The target is a site-specific recombinase from Bacteroidales, possibly just one domain of it.

Target sequence: MTITIRQKALANDNISLYLDIYDGGKRKFEFLSLYLLPEVDAETKARNEETLQRAHQIRAERILHPETIPEVGHLMIVKEIPNDESPEVLDWIQTYIDWMSDNTDYSKAIVDQSKYLKYLMSEFLANKRRPHITLRKFDKEWFKAFFGLDPDLHRLDERQHRLFQGYC

Starting binder sequence: GDDDDDEEKKKFIDKLWDFVEEIIEEAKKREKKEAKKSKKKSKKSKTFNKLALAARFLAMLIPAVANGYRSIEEAIKMIKELLKLL

Every structure and binding effect here came from computation rather than measurement.

## Step 1: positions 13, 67 and 70

We began with three swaps in the binder: leucine in place of Ile13, arginine in place of Asn67 and methionine in place of Arg70. The modelled interaction got stronger, and this became the running best.

Position 67 moved from the target's Val78 to its Trp92, where arginine's long side chain could lie against the ring. Met70 traded hydrogen bonds to the backbone of target Leu135 and Phe138 for packing against Leu135, while Leu13 only grazed target Leu75. The pose also shifted, so no single swap could take the credit.

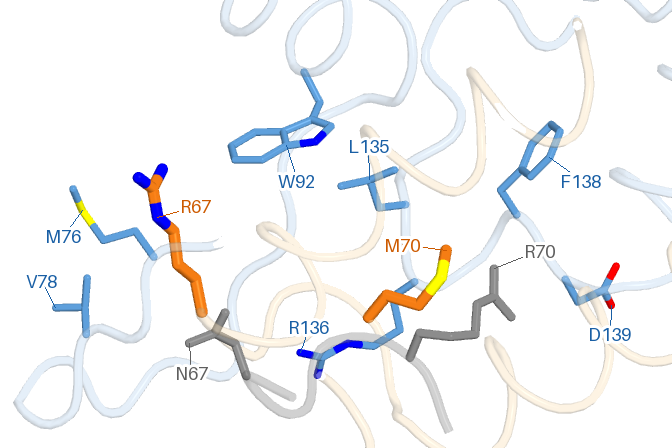
Arginine in place of Asn67 and methionine in place of Arg70 (old side chains gray, new orange), with target Val78, Trp92, Leu135 and Phe138 in blue. The close-ups each come from a single predicted structure, whose polar contacts are dashed; a bond that most other predictions lack is treated as absent in the text.

## Step 2: position 83

With serine in place of Leu83, in the binder's third helix, the modelled interaction stayed about the same, and so did the running best. Leucine had rested against target Phe164, while the small, polar serine found no steady partner. That hydrophobic contact seemed dispensable.

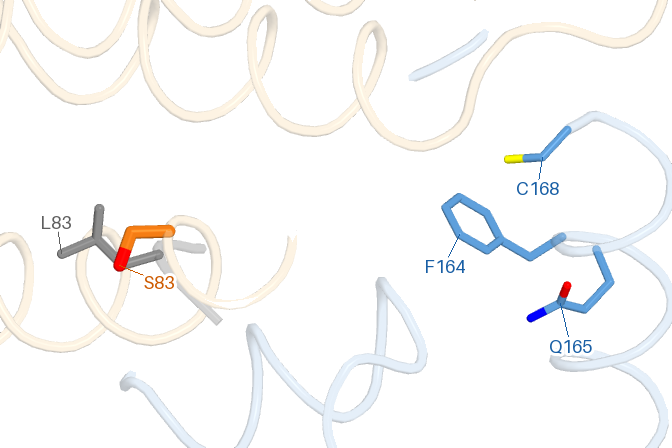
Serine in place of Leu83, with target Phe164.

## Step 3: position 17

Lysine in place of Trp17, in the first helix, made little difference to the modelled interaction and was not kept. The tryptophan's packing against target Phe31 and Leu75 vanished, as did a salt bridge from binder Asp18 to target Lys8. Apparently this patch contributed little.

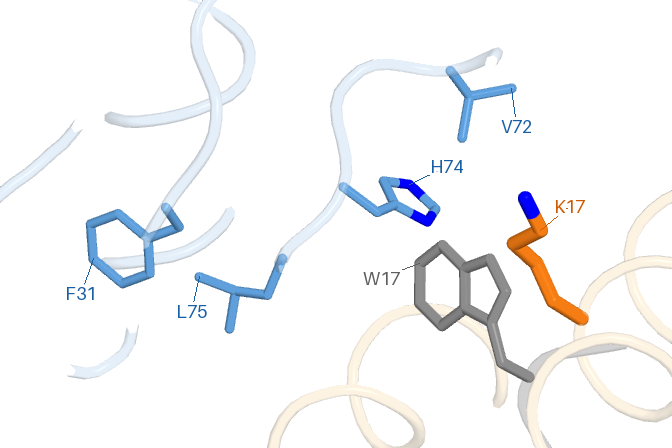
Lysine in place of Trp17, with target Phe31 and Leu75.

## Step 4: positions 26, 57 and 83

Next came lysine in place of Glu26, glycine in place of Phe57 and lysine in place of Leu83. The modelled interaction got far weaker, with no reliable pose, and we stayed with the running best.

Phe57, in the second helix, had nestled among target Leu117, Met121, Phe138, Phe143 and Phe147. Glycine would empty that pocket and could loosen the helix. It was the likeliest cause, though untested alone, since Glu26 had only brushed target Gln160 and Leu83 had already been replaceable.

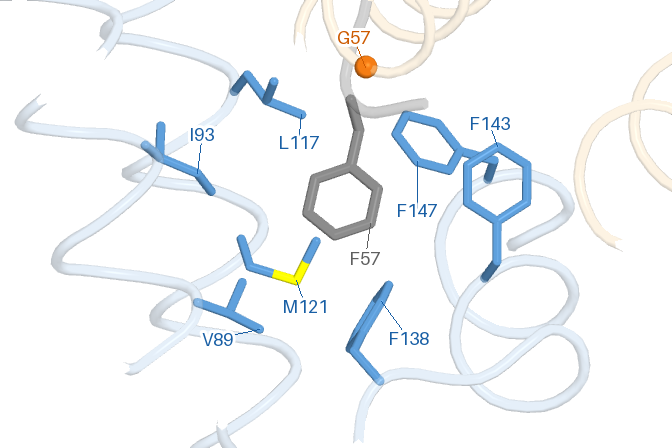
Glycine in place of Phe57, with target Leu117, Met121, Phe138, Phe143 and Phe147.

## Step 5: position 86

Glutamine in place of Leu86, the binder's last residue, left the modelled interaction essentially unchanged and was set aside. Leucine had scarcely reached target Leu156, and glutamine made no lasting contact, so there was probably little to lose.

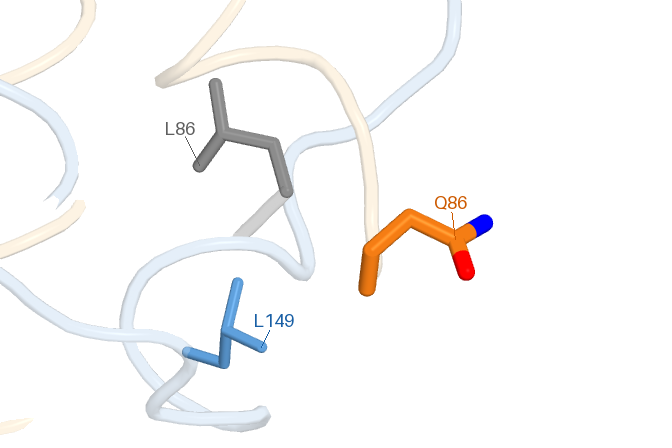
Glutamine in place of Leu86, with target Leu149 and the old binder overlaid on the new pose.

## Step 6: positions 13, 83 and 85

We then put isoleucine in place of Leu13, glutamate in place of Leu83 and isoleucine in place of Leu85. The modelled interaction held level, and the running best stood.

Positions 13 and 83 lost touch with target Leu75 and Phe164, and Ile85 only skimmed target Leu149, where leucine had packed. Undoing the swap at 13 cost nothing evident, suggesting that the earlier gain owed more to positions 67 and 70.

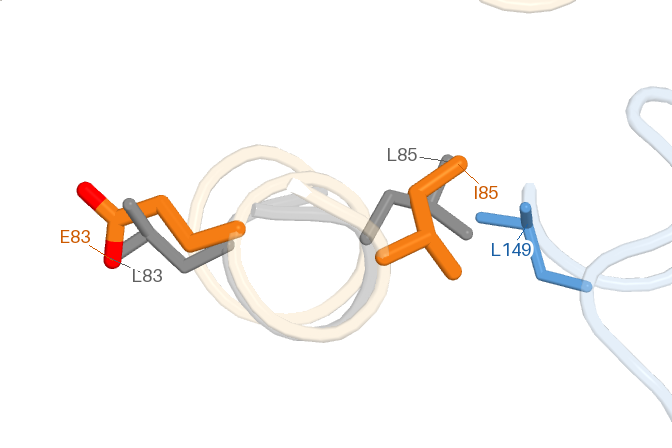
Isoleucine in place of Leu85 and glutamate in place of Leu83, with target Leu149 and the old binder overlaid on the new pose.

## Step 7: position 15

Arginine in place of Lys15 brought no real change in the modelled interaction and was dropped. This first-helix position kept its positive charge and exchanged a glancing contact with target Lys8 for equally faint ones with target Gly166 and Tyr167.

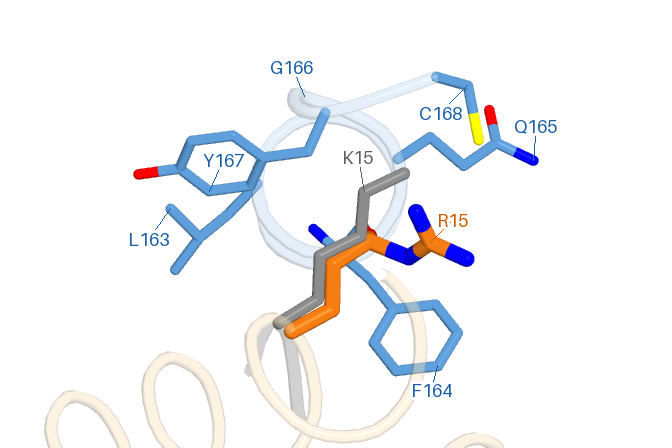
Arginine in place of Lys15, with target Gly166 and Tyr167 and the old binder overlaid on the new pose.

## Step 8: positions 18, 67 and 81

This step combined valine in place of Asp18, glutamine in place of Arg67 and arginine in place of Glu81. The modelled interaction weakened sharply, leaving no trustworthy pose, and the swaps were discarded.

Asp18's salt bridge had seemed expendable before. However, Arg67 had lain against target Trp92, and Glu81 against target Lys140, Phe143 and Lys144. A positive charge beside those lysines may have been repelled, but the effects could not be separated.

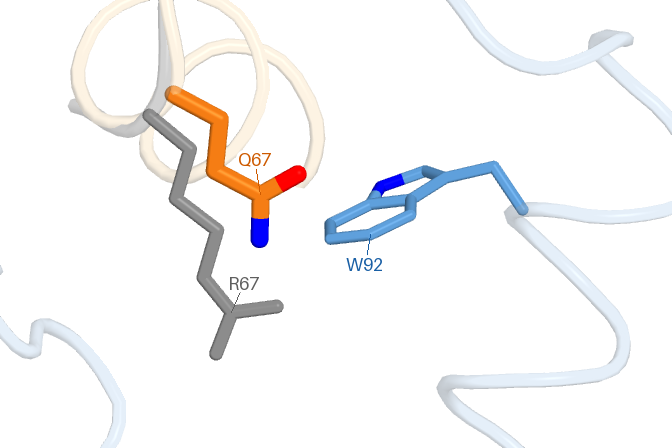
Glutamine in place of Arg67, with target Trp92 and the variant overlaid on the earlier pose.

## Step 9: positions 22, 64 and 85

With glutamine in place of Glu22, valine in place of Ala64 and valine in place of Leu85, the modelled interaction became much weaker. No dependable pose emerged, and the running best remained.

Glu22 had had no steady partner, and Leu85, against target Leu149, had tolerated isoleucine. That left suspicion, without proof, on Ala64. It had sat against target Trp92, where a branched valine might not fit.

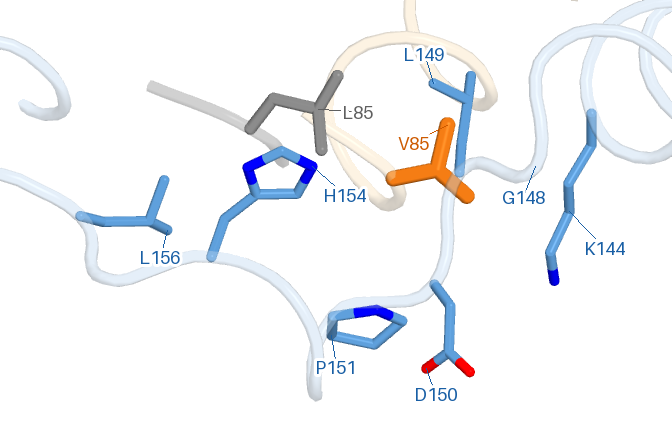
Valine in place of Leu85, with target Leu149 and the variant overlaid on the earlier pose.

## Step 10: positions 64, 68 and 69

Around the end of the second helix, we tried histidine in place of Ala64, lysine in place of Gly68 and asparagine in place of Tyr69. A far weaker modelled interaction followed, without a credible pose, and none was kept.

Ala64 and Tyr69 had both touched target Trp92. Tyr69 had also packed against target Pro87 and Leu135, while Gly68 had made a backbone hydrogen bond with target Arg136. Crowding the small positions or removing the aromatic ring could each have spoiled this fit.

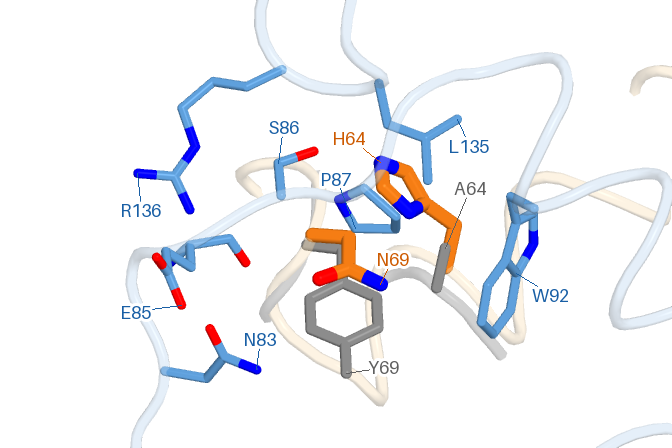
Asparagine in place of Tyr69 and histidine in place of Ala64, with target Pro87, Trp92 and Leu135 and the variant overlaid on the earlier pose.

## Step 11: positions 50, 67 and 78

Glutamate in place of Lys50, valine in place of Arg67 and asparagine in place of Met78 made the modelled interaction much weaker. The pose was uncertain, and we kept the running best.

Lys50 had made only faint contacts, but Met78, in the third helix, had packed against target Phe138, Asp139, Lys140 and Phe143. A short, polar asparagine would cover those aromatic rings poorly. Losing Arg67's reach toward target Trp92 may also have contributed.

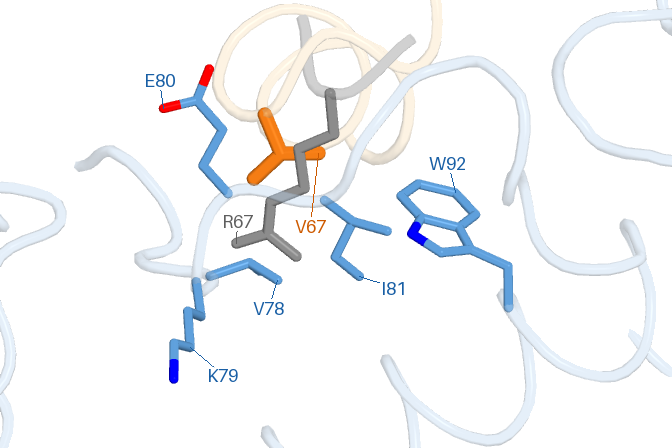
Valine in place of Arg67, with target Val78 and Trp92.

## Step 12: position 69

Valine in place of Tyr69 weakened the modelled interaction and was not adopted. It still met target Pro87 and Leu135 and added Ile81, but lost the packing on Trp92 and a backbone hydrogen bond with Ser86 as the pose shifted. Being hydrophobic was apparently not enough here, and the ring's reach probably mattered.

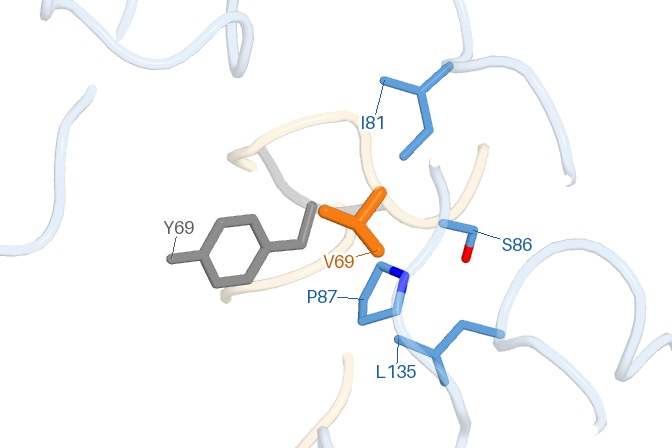
Valine in place of Tyr69, with target Ile81, Pro87 and Leu135 and the old binder overlaid on the new pose.

## Step 13: positions 57, 67 and 82

When we put tyrosine in place of Phe57, alanine in place of Arg67 and serine in place of Leu82, the modelled interaction got weaker, so the running best stood.

Tyr57 stayed in the pocket but lost target Leu117, perhaps because its hydroxyl suited the oily surroundings poorly. Ala67 hardly reached target Trp92, whereas Ser82 packed against target Phe143, which leucine had only grazed. Either loss might have accounted for the decline.

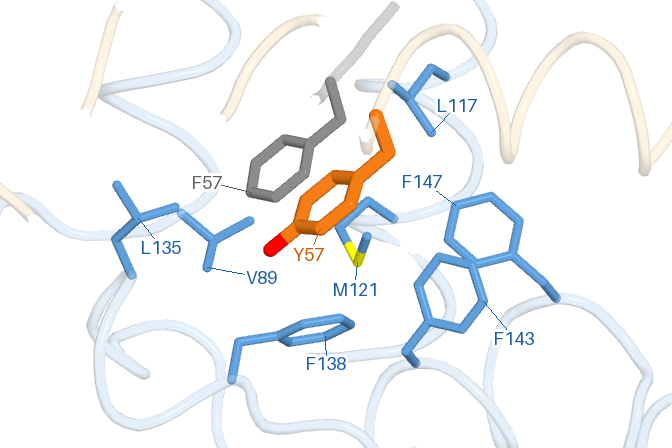
Tyrosine in place of Phe57, with target Leu117, Met121, Phe138, Phe143 and Phe147 and the old binder overlaid on the new pose.

## Step 14: position 68

Tyrosine in place of Gly68 left the modelled interaction far weaker and was rejected. The backbone hydrogen bond with target Arg136 survived, and the ring added packing against target Ser86 and Pro87, so the local contacts did not explain the drop. The pose shifted, and perhaps this loop needed glycine's backbone flexibility.

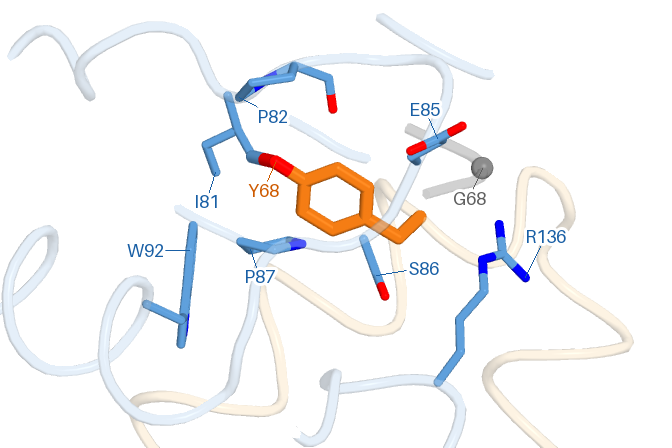
Tyrosine in place of Gly68, with target Ser86, Pro87 and Arg136 and the old binder overlaid on the new pose.

## Step 15: position 59

With glutamate in place of Ala59, in the second helix, the modelled interaction got stronger, and this became the running best. Alanine had scarcely touched target Tyr96. Glutamate packed against it and hydrogen-bonded to both Tyr96 and Tyr106, whose hydroxyls suit a carboxylate. Those bonds plausibly drove the gain, and in the shifted pose binder Arg56 also met target Ile110 and Gln113.

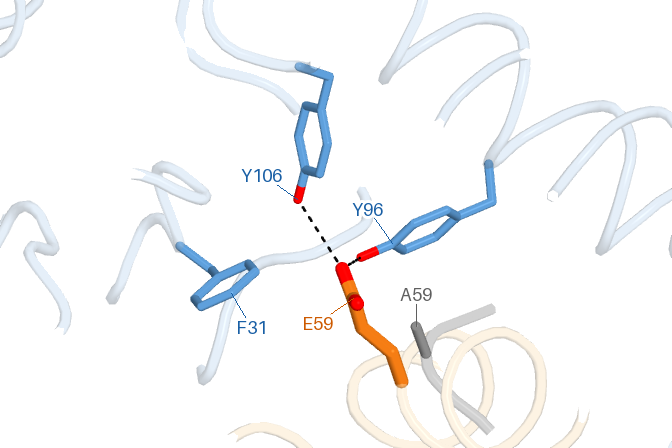
Glutamate in place of Ala59, with target Tyr96 and Tyr106.

## The design and its target

The best design overall carried Leu13, Glu59, Arg67 and Met70. Its modelled interaction was far stronger than the starting binder's, and its interface was predicted with confidence.

Final binder sequence: GDDDDDEEKKKFLDKLWDFVEEIIEEAKKREKKEAKKSKKKSKKSKTFNKLALAARFLEMLIPAVARGYMSIEEAIKMIKELLKLL

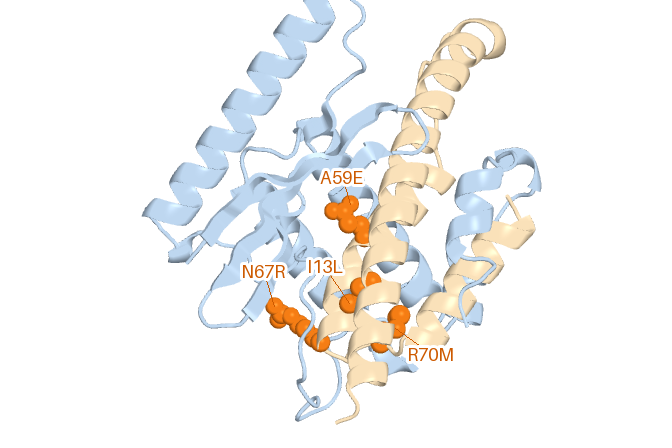
The whole final complex, with the target pale blue, the binder pale orange and the side chains that differ from the start as orange spheres.

The predictions favored a hydrophobic core, with binder Phe57 among target Leu117, Met121, Phe138, Phe143 and Phe147, and binder Met78 against Phe138 and Phe143. Around target Trp92, they favored a small residue at binder position 64, a long arginine at 67, glycine at 68 and an aromatic ring at 69, with Met70 against target Leu135. They also favored a hydrogen-bond acceptor at 59, reaching target Tyr96 and Tyr106. The evidence was firmest at 59, 68 and 69, where swaps were tested alone.

Binder positions 15, 17, 83 and 86 tolerated change. The predictions argued against bulk at 68 and a smaller residue at 69. More tentatively, they argued against emptying the pocket at 57 or making it polar, crowding 64, shortening 67 or 78, and placing a positive charge at 81 beside the target's lysines.